# A minibinder against the strand edge of FabZ

The binder covered an edge strand, the adjoining sheet face and part of a helix on FabZ, the 3-hydroxyacyl-[acyl-carrier-protein] dehydratase of Gammaproteobacteria. This surface combined hydrophobic side chains, accessible backbone and a border of lysines and arginines.

Target sequence: MPKEKVAFDIEAIKRRLPHRYPFLLVDRILESTISKAVGMKNVTINEPFFQGHFPGESIMPGALVAEAMAQTSAFIGGPEPTDAVDTSPRRVFLSGINVKFKRPVIPGDTLRIEVEMLKSLGALVRCKGVCTVNGEIVAQGELTLAEVPE

Starting binder, 92 residues: GRRRASVREFTVRLFDDVPLTLKLAVDDDGEYTMTMNLFDSDDPDDQDEAFERLAALIRERFGEDASEEERTEFLAELAEEAHERFMALAFR

Predicted structure:
Amino acid sequence: MPKEKVAFDIEAIKRRLPHRYPFLLVDRILESTISKAVGMKNVTINEPFFQGHFPGESIMPGALVAEAMAQTSAFIGGPEPTDAVDTSPRRVFLSGINVKFKRPVIPGDTLRIEVEMLKSLGALVRCKGVCTVNGEIVAQGELTLAEVPE
Amino acid sequence: GRRRASVREFTVRLFDDVPLTLKLAVDDDGEYTMTMNLFDSDDPDDQDEAFERLAALIRERFGEDASEEERTEFLAELAEEAHERFMALAFR
């Protein structure tokens, strides 16, 4: 099977994000440019958030879809780091959201998460986000995020 | 409970009495929108107003002499609490 190119595998992601199980949501970063990042998450029946959301109907909470966009945004800024690039862990916090959810995200979905920087103001970054499953938009909108060193 | 298309809105207060408003809405097409904004802005969907209000709050708290480090630490702490409240409220 052909292998999809990744910019950051899970070990590289863990070097940049301090998040760990069960809150680390992004499995791979597929693209990372100066203004854009594309992440990927496999959504499985084993996710801890399905325990309560909802009995009888497993749906990924919209808040966690937005969180996955925020985690992906930490990878805006360029390709996978080399020896010369500082990749100290950084925390990313949502401080503003305006996101529309068009379809439920369910077990078996592979969530493709695209975020693009629109502007920045100090530690605050405003991004456009689009999430797709099998090429169909499941969520899209804008986010405001704060990136801070650990 | 009632399950028709509707708007649910929550306001909580962060530290320093900053309001955070979370709005959960389903429109006539069945599309679900989640909006979170700081402060009681005239347009809670407009994130640029929140930026302006944050700048004003920093000036009020620290004066115009606030260091970049002070501004960054304040914004980071506020954003962290906003994030925690968002996650708690969005599951209700």

The binder's third strand paired with target residues I97 to F101. Its first helix lay near target L124 and R126, and its second crossed target F93. All structures and effects on binding were computed, and none was measured.

## 1. E31D and F86E

Predicted affinity fell sharply with E31D and F86E, and the complex could no longer be modelled reliably. E31 had formed a salt bridge with target K100, while F86 had rested against target A63, L94 and I97. Placing a charge in that hydrophobic patch was the likelier cause, although neither substitution was tested alone.

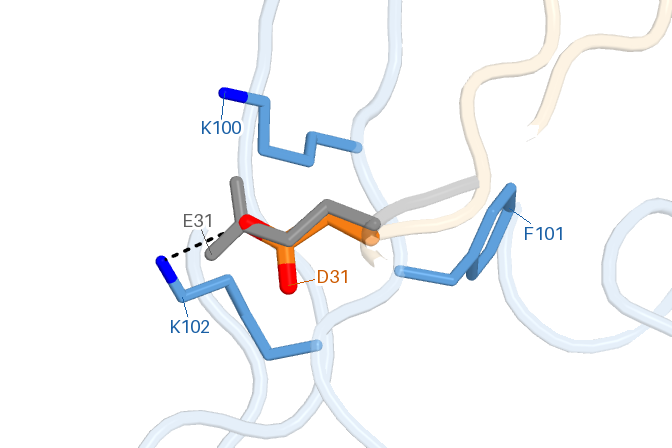
E31D beside target K100, F101 and K102, with the old side chain gray, the new one orange and target residues blue. These views use one predicted model apiece and draw its polar contacts as dashes; the text goes by what most predictions agree on, which may be fewer bonds.

## 2. Y32M and E80W

Y32M with E80W left predicted binding about the same. Methionine preserved the backbone hydrogen bond and packing with target F101. Tryptophan still touched target F93 but could not form the salt bridge to target R91, and E31 lost its bridge to target K100. Neither charge pair appeared essential.

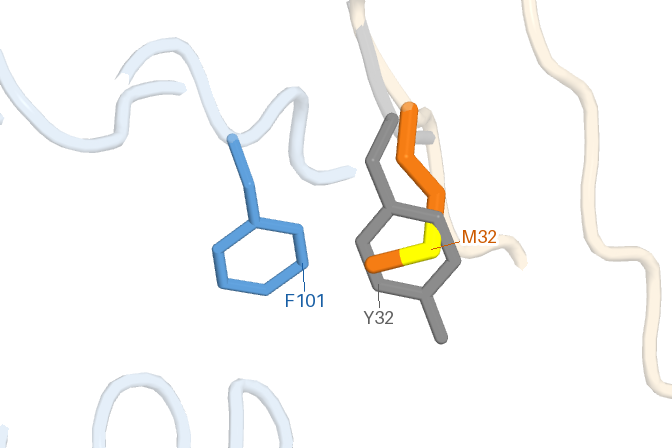
Y32M next to target F101.

## 3. Y32H and A79G

The pair Y32H and A79G made little difference to predicted affinity. Histidine also kept both contacts with target F101, consistent with backbone pairing that accepts varied side chains. On the second helix, glycine gave up most of the packing against target F93, while Q47 gained a hydrogen bond to target T144.

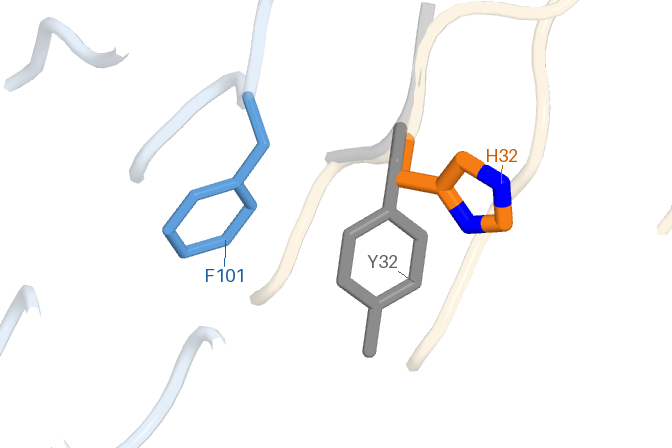
Y32H next to target F101.

## 4. L38Q and A76S

With L38Q and A76S, predicted binding held steady. The loop glutamine made a hydrogen bond to the backbone of target S95, which leucine had only grazed, and serine retained alanine's contact with target V148. The new bond may merely have repaid the cost of removing water from the amide.

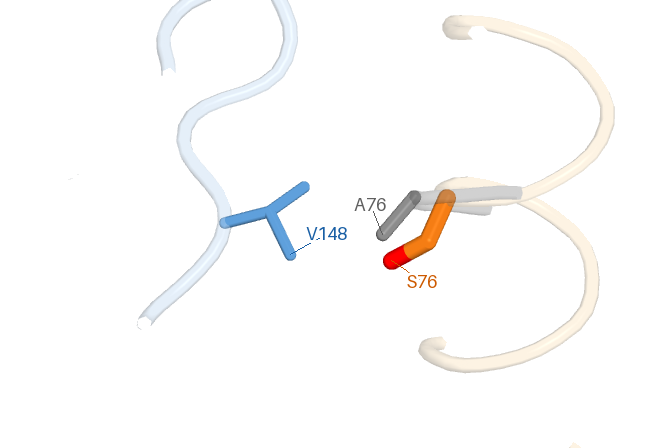
A76S against target V148.

## 5. E31Q and T35S

E31Q and T35S, both on the third strand, gave a comparable predicted binder. Glutamine stayed against target K100 and K102 without the salt bridge, and serine gained a hydrogen bond to target N98. These changes may have cancelled, or both may have mattered little.

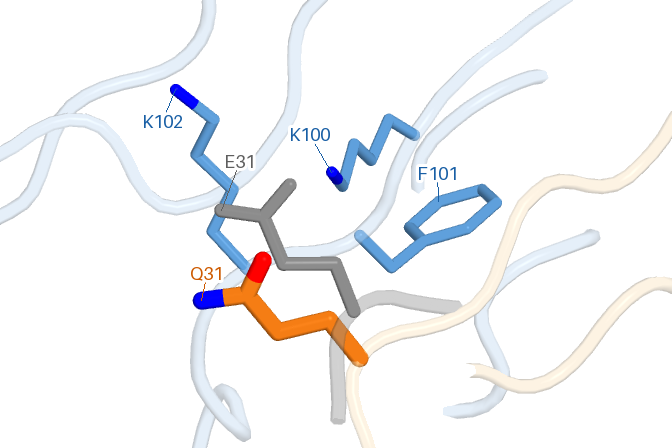
E31Q beside target K100, F101 and K102.

## 6. M34E and D48E

Together, M34E and D48E were predicted to diminish binding, leaving the binder's placement uncertain. M34 had paired with the backbone of target V99 and touched target A63 and F101, nonpolar neighbors that probably suited a carboxylate poorly. D48E conserved the charge that had engaged target K119 and R126.

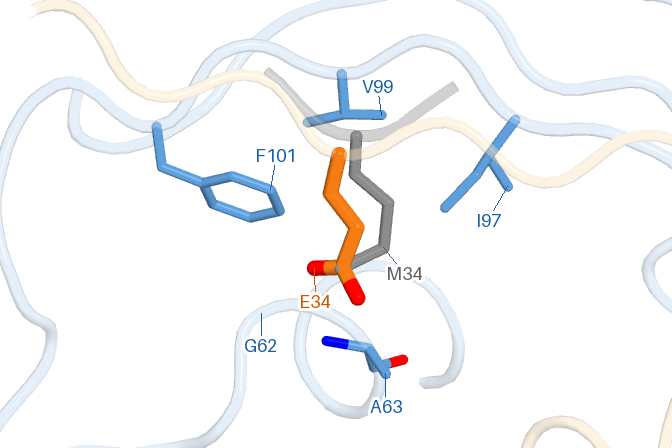
M34E among target A63, I97, V99 and F101.

## 7. E31F and D48N

Predicted affinity was essentially unchanged by E31F and D48N. Phenylalanine lay against target K100 and K102, but the salt bridges of both original acids disappeared. D27 picked up a bridge to target K100 and T33 packed against the same lysine, possibly compensating. The starting design remained the current lead.

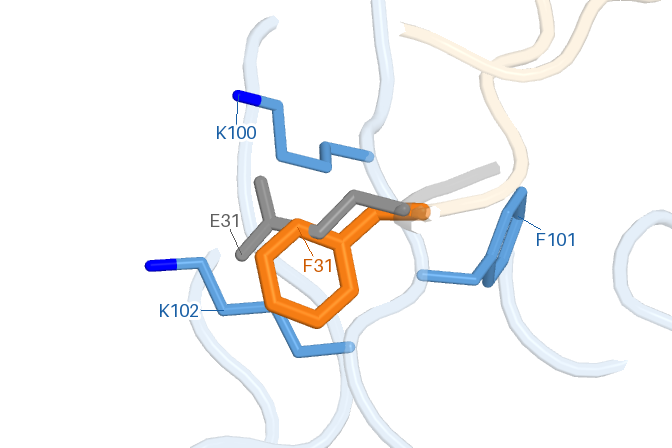
E31F beside target K100, F101 and K102.

## 8. T72N and A79S

T72N and A79S raised predicted affinity, and this design became the current lead. On the second helix, S79 kept alanine's packing against target F93 and added a hydrogen bond to target S95. N72 only brushed target A123, V148 and P149, while D27 gained a salt bridge to target K100. The small hydroxyl offered a plausible explanation, but its effect was not isolated.

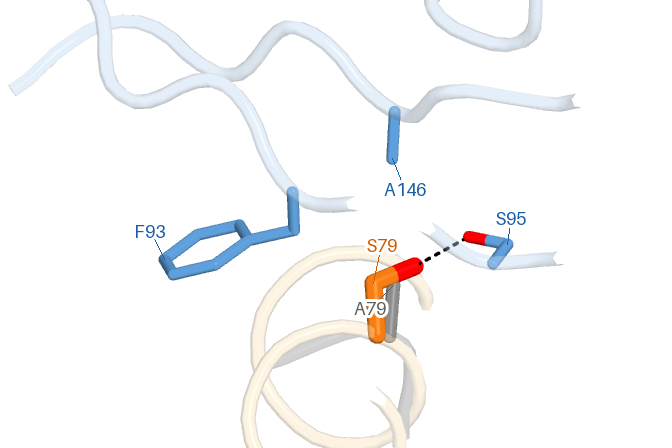
A79S near target F93, S95 and A146.

## 9. Q47Y and S79V

Introducing Q47Y and S79V produced a poorer predicted binder. In the current lead, Q47 on the first helix contacted target I97 and N98. Tyrosine reached further, bonding to the backbone of target I97, N98 and E142. Valine touched target F93 and A146 but lost the bond to target S95, and H83 lost its packing against target L94. Those losses may have outweighed tyrosine's broader contact.

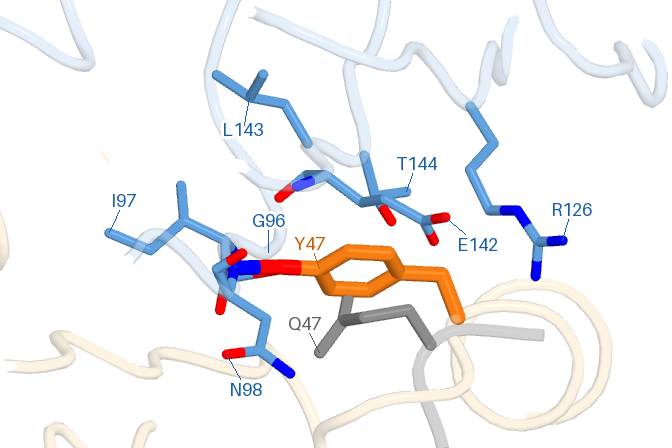
Q47Y among target I97, N98, R126 and E142.

## 10. P44S and L75K

After P44S and L75K, predicted affinity fell steeply. Loop position 44 made no lasting target contact with either residue. On the second helix, L75 had packed against target L124, whereas lysine lay against target F93 and V148, and Q47 lost its hold on target I97 and N98. A charge on this hydrophobic face probably disturbed the fit.

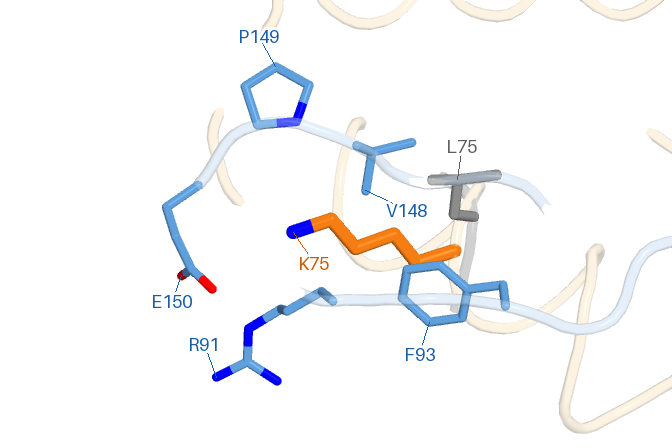
L75K near target F93, V148 and P149, with the old binder laid onto the new pose.

## 11. M34L and P44L

M34L and P44L had no appreciable effect on predicted binding. L34 maintained the backbone bond to target V99 and the packing against target F101, while position 44 stayed out of the interface. Set beside trial 6, this suggested that position 34 needed hydrophobic character more than methionine itself.

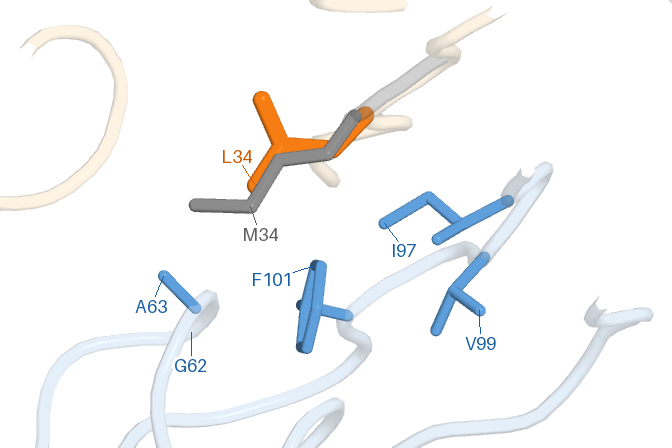
M34L among target A63, I97, V99 and F101.

## 12. D27N and E31G

Predicted affinity stayed level with D27N and E31G. Both salt bridges to target K100 vanished, along with E31's packing against target K100 and K102, while L75 gained contact with target A123. This lysine-rich end of the target strand apparently contributed little through charge pairing.

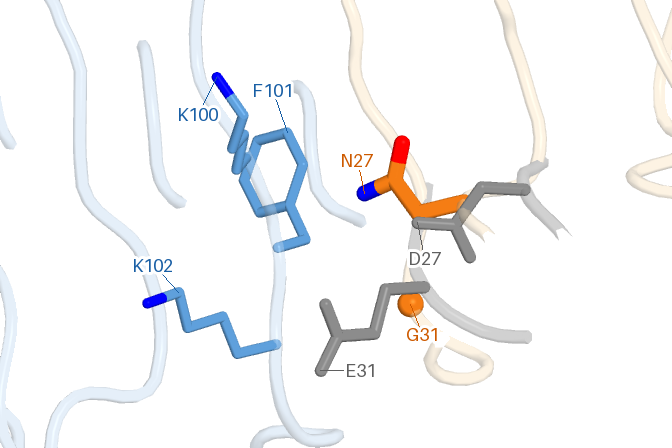
E31G and D27N beside target K100, F101 and K102.

## 13. Q47F and H83I

Q47F with H83I made a much poorer predicted binder, and the pose shifted. H83 had hydrogen-bonded to target E67 and the backbone of target L94, whereas isoleucine only packed against target A63 and L64. F47 lay against target L124, without glutamine's bond to the backbone of target I97. Either polar residue may have helped hold the helices in place.

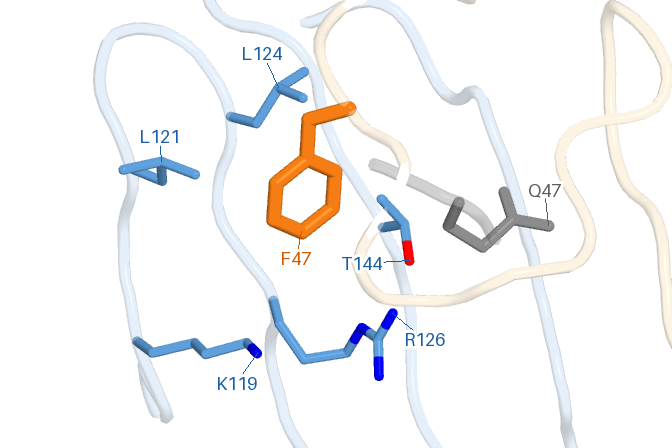
Q47F near target L121, L124 and R126, with the old binder laid onto the new pose.

## 14. A50N and E80Q

The substitutions A50N and E80Q were predicted to boost binding, and both entered the current lead. On the first helix, N50 hydrogen-bonded to the backbone of target S95, where alanine had made no stable contact. Q80 kept the packing against target F93. Q47 traded contact with target N98 for target G96, E142 and a bond to T144. The added hydrogen bonds plausibly helped, though E80Q could have contributed.

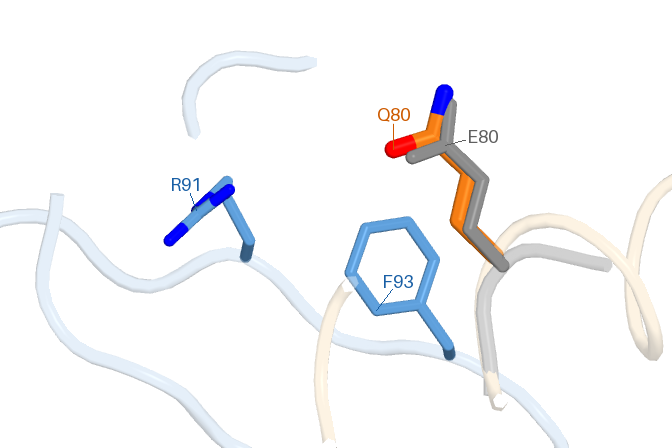
E80Q beside target R91 and F93.

## 15. M36F and S79I

A large fall in predicted affinity followed M36F and S79I. F36 retained the strand pairing and the packing along target L94 to G96. Isoleucine, like valine earlier, touched target A146 but could not bond to target S95, and the bonds from D45 to target N98 and from Q47 to target I97 also disappeared. Extra bulk at either position may have disrupted this network.

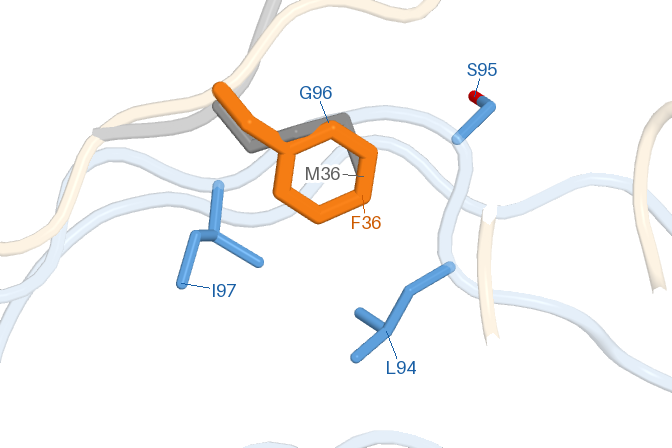
M36F along target L94, S95, G96 and I97.

## 16. M36R and Q47N

M36R and Q47N greatly diminished predicted binding, and no dependable pose emerged. Arginine brought a charge where methionine had fitted along target L94 to G96. Asparagine, one carbon shorter than glutamine, may have been unable to span the backbone of target I97 and target T144. Either change could have been responsible.

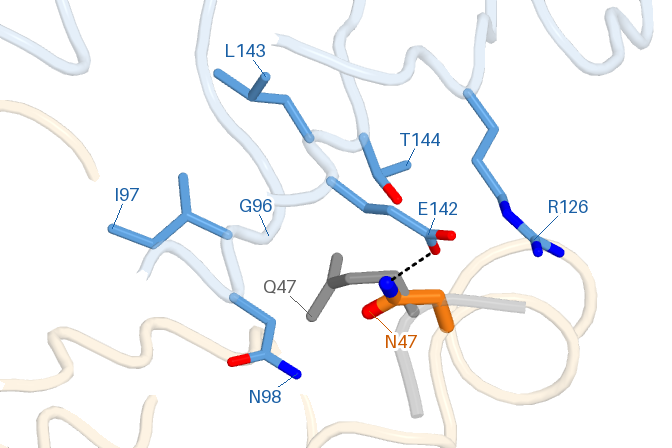
Q47N among target G96, I97, E142 and T144.

## 17. M34S and H83Y

The design carrying M34S and H83Y was a far poorer predicted binder. Serine kept the backbone bond to target V99 but lost the packing against target A63 and I97. Tyrosine still bonded to target E67, yet gave up target F93 and the bond to the backbone of target L94. Lost hydrophobic contact and an oversized ring were both plausible causes.

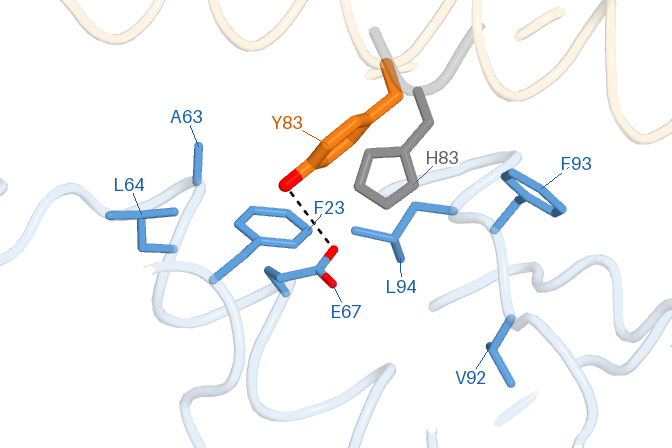
H83Y near target E67, F93 and L94.

## 18. P19Q and D48E

Predicted affinity rose with P19Q and D48E, which were carried into the current lead. Position 19, on the second strand, had no persistent target contact, and E48 kept the salt bridges to target K119 and R126, so the contacts did not explain the gain. The result did point to M34E as the likelier problem in trial 6.

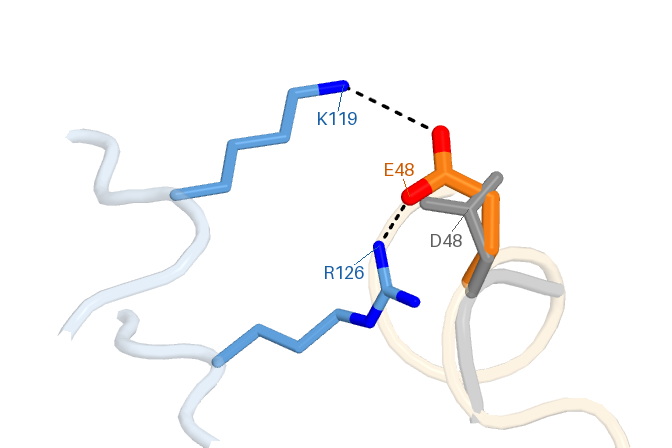
D48E beside target K119 and R126.

## What the predictions favored

The best design came from trial 18 and carried P19Q, D48E, A50N, T72N, A79S and E80Q. It was a far better predicted binder than the starting design.

Final sequence: GRRRASVREFTVRLFDDVQLTLKLAVDDDGEYTMTMNLFDSDDPDDQEENFERLAALIRERFGEDASEEERNEFLAELSQEAHERFMALAFR

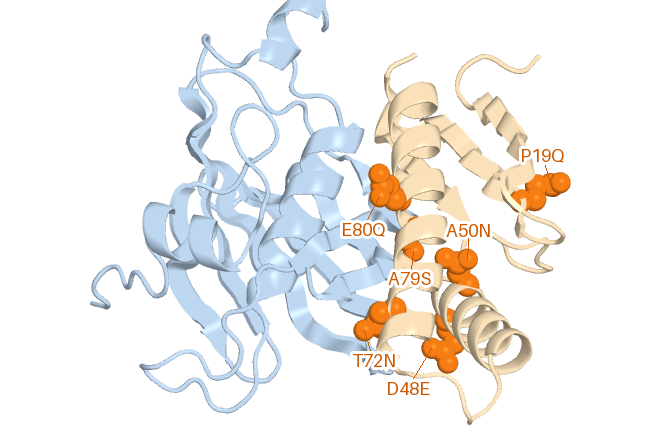
The final complex, with the target pale blue, the binder pale orange and side chains that differ from the start as orange spheres.

Because substitutions came in pairs, preferences at single positions remained inferences. The predictions favored a binder strand paired through positions 32, 34 and 36, with methionine or leucine at 34 and methionine at 36. Hydrophobic F51, L75 and F86 covered the patches around target L124 and A63.

Around that core, the predictions favored polar binder side chains of particular sizes: glutamine at 47 for target I97 and T144, asparagine at 50 and serine at 79 for target S95, and histidine at 83 for target E67 and L94. Glutamate at 48 suited target K119 and R126, although a neutral residue was tolerated there. Binder positions 27, 31 and 32 were permissive.

The changes to avoid, on these predictions, were charges at binder positions 34, 36, 75 and 86, branched hydrophobic residues at 79, and replacement of Q47 or H83.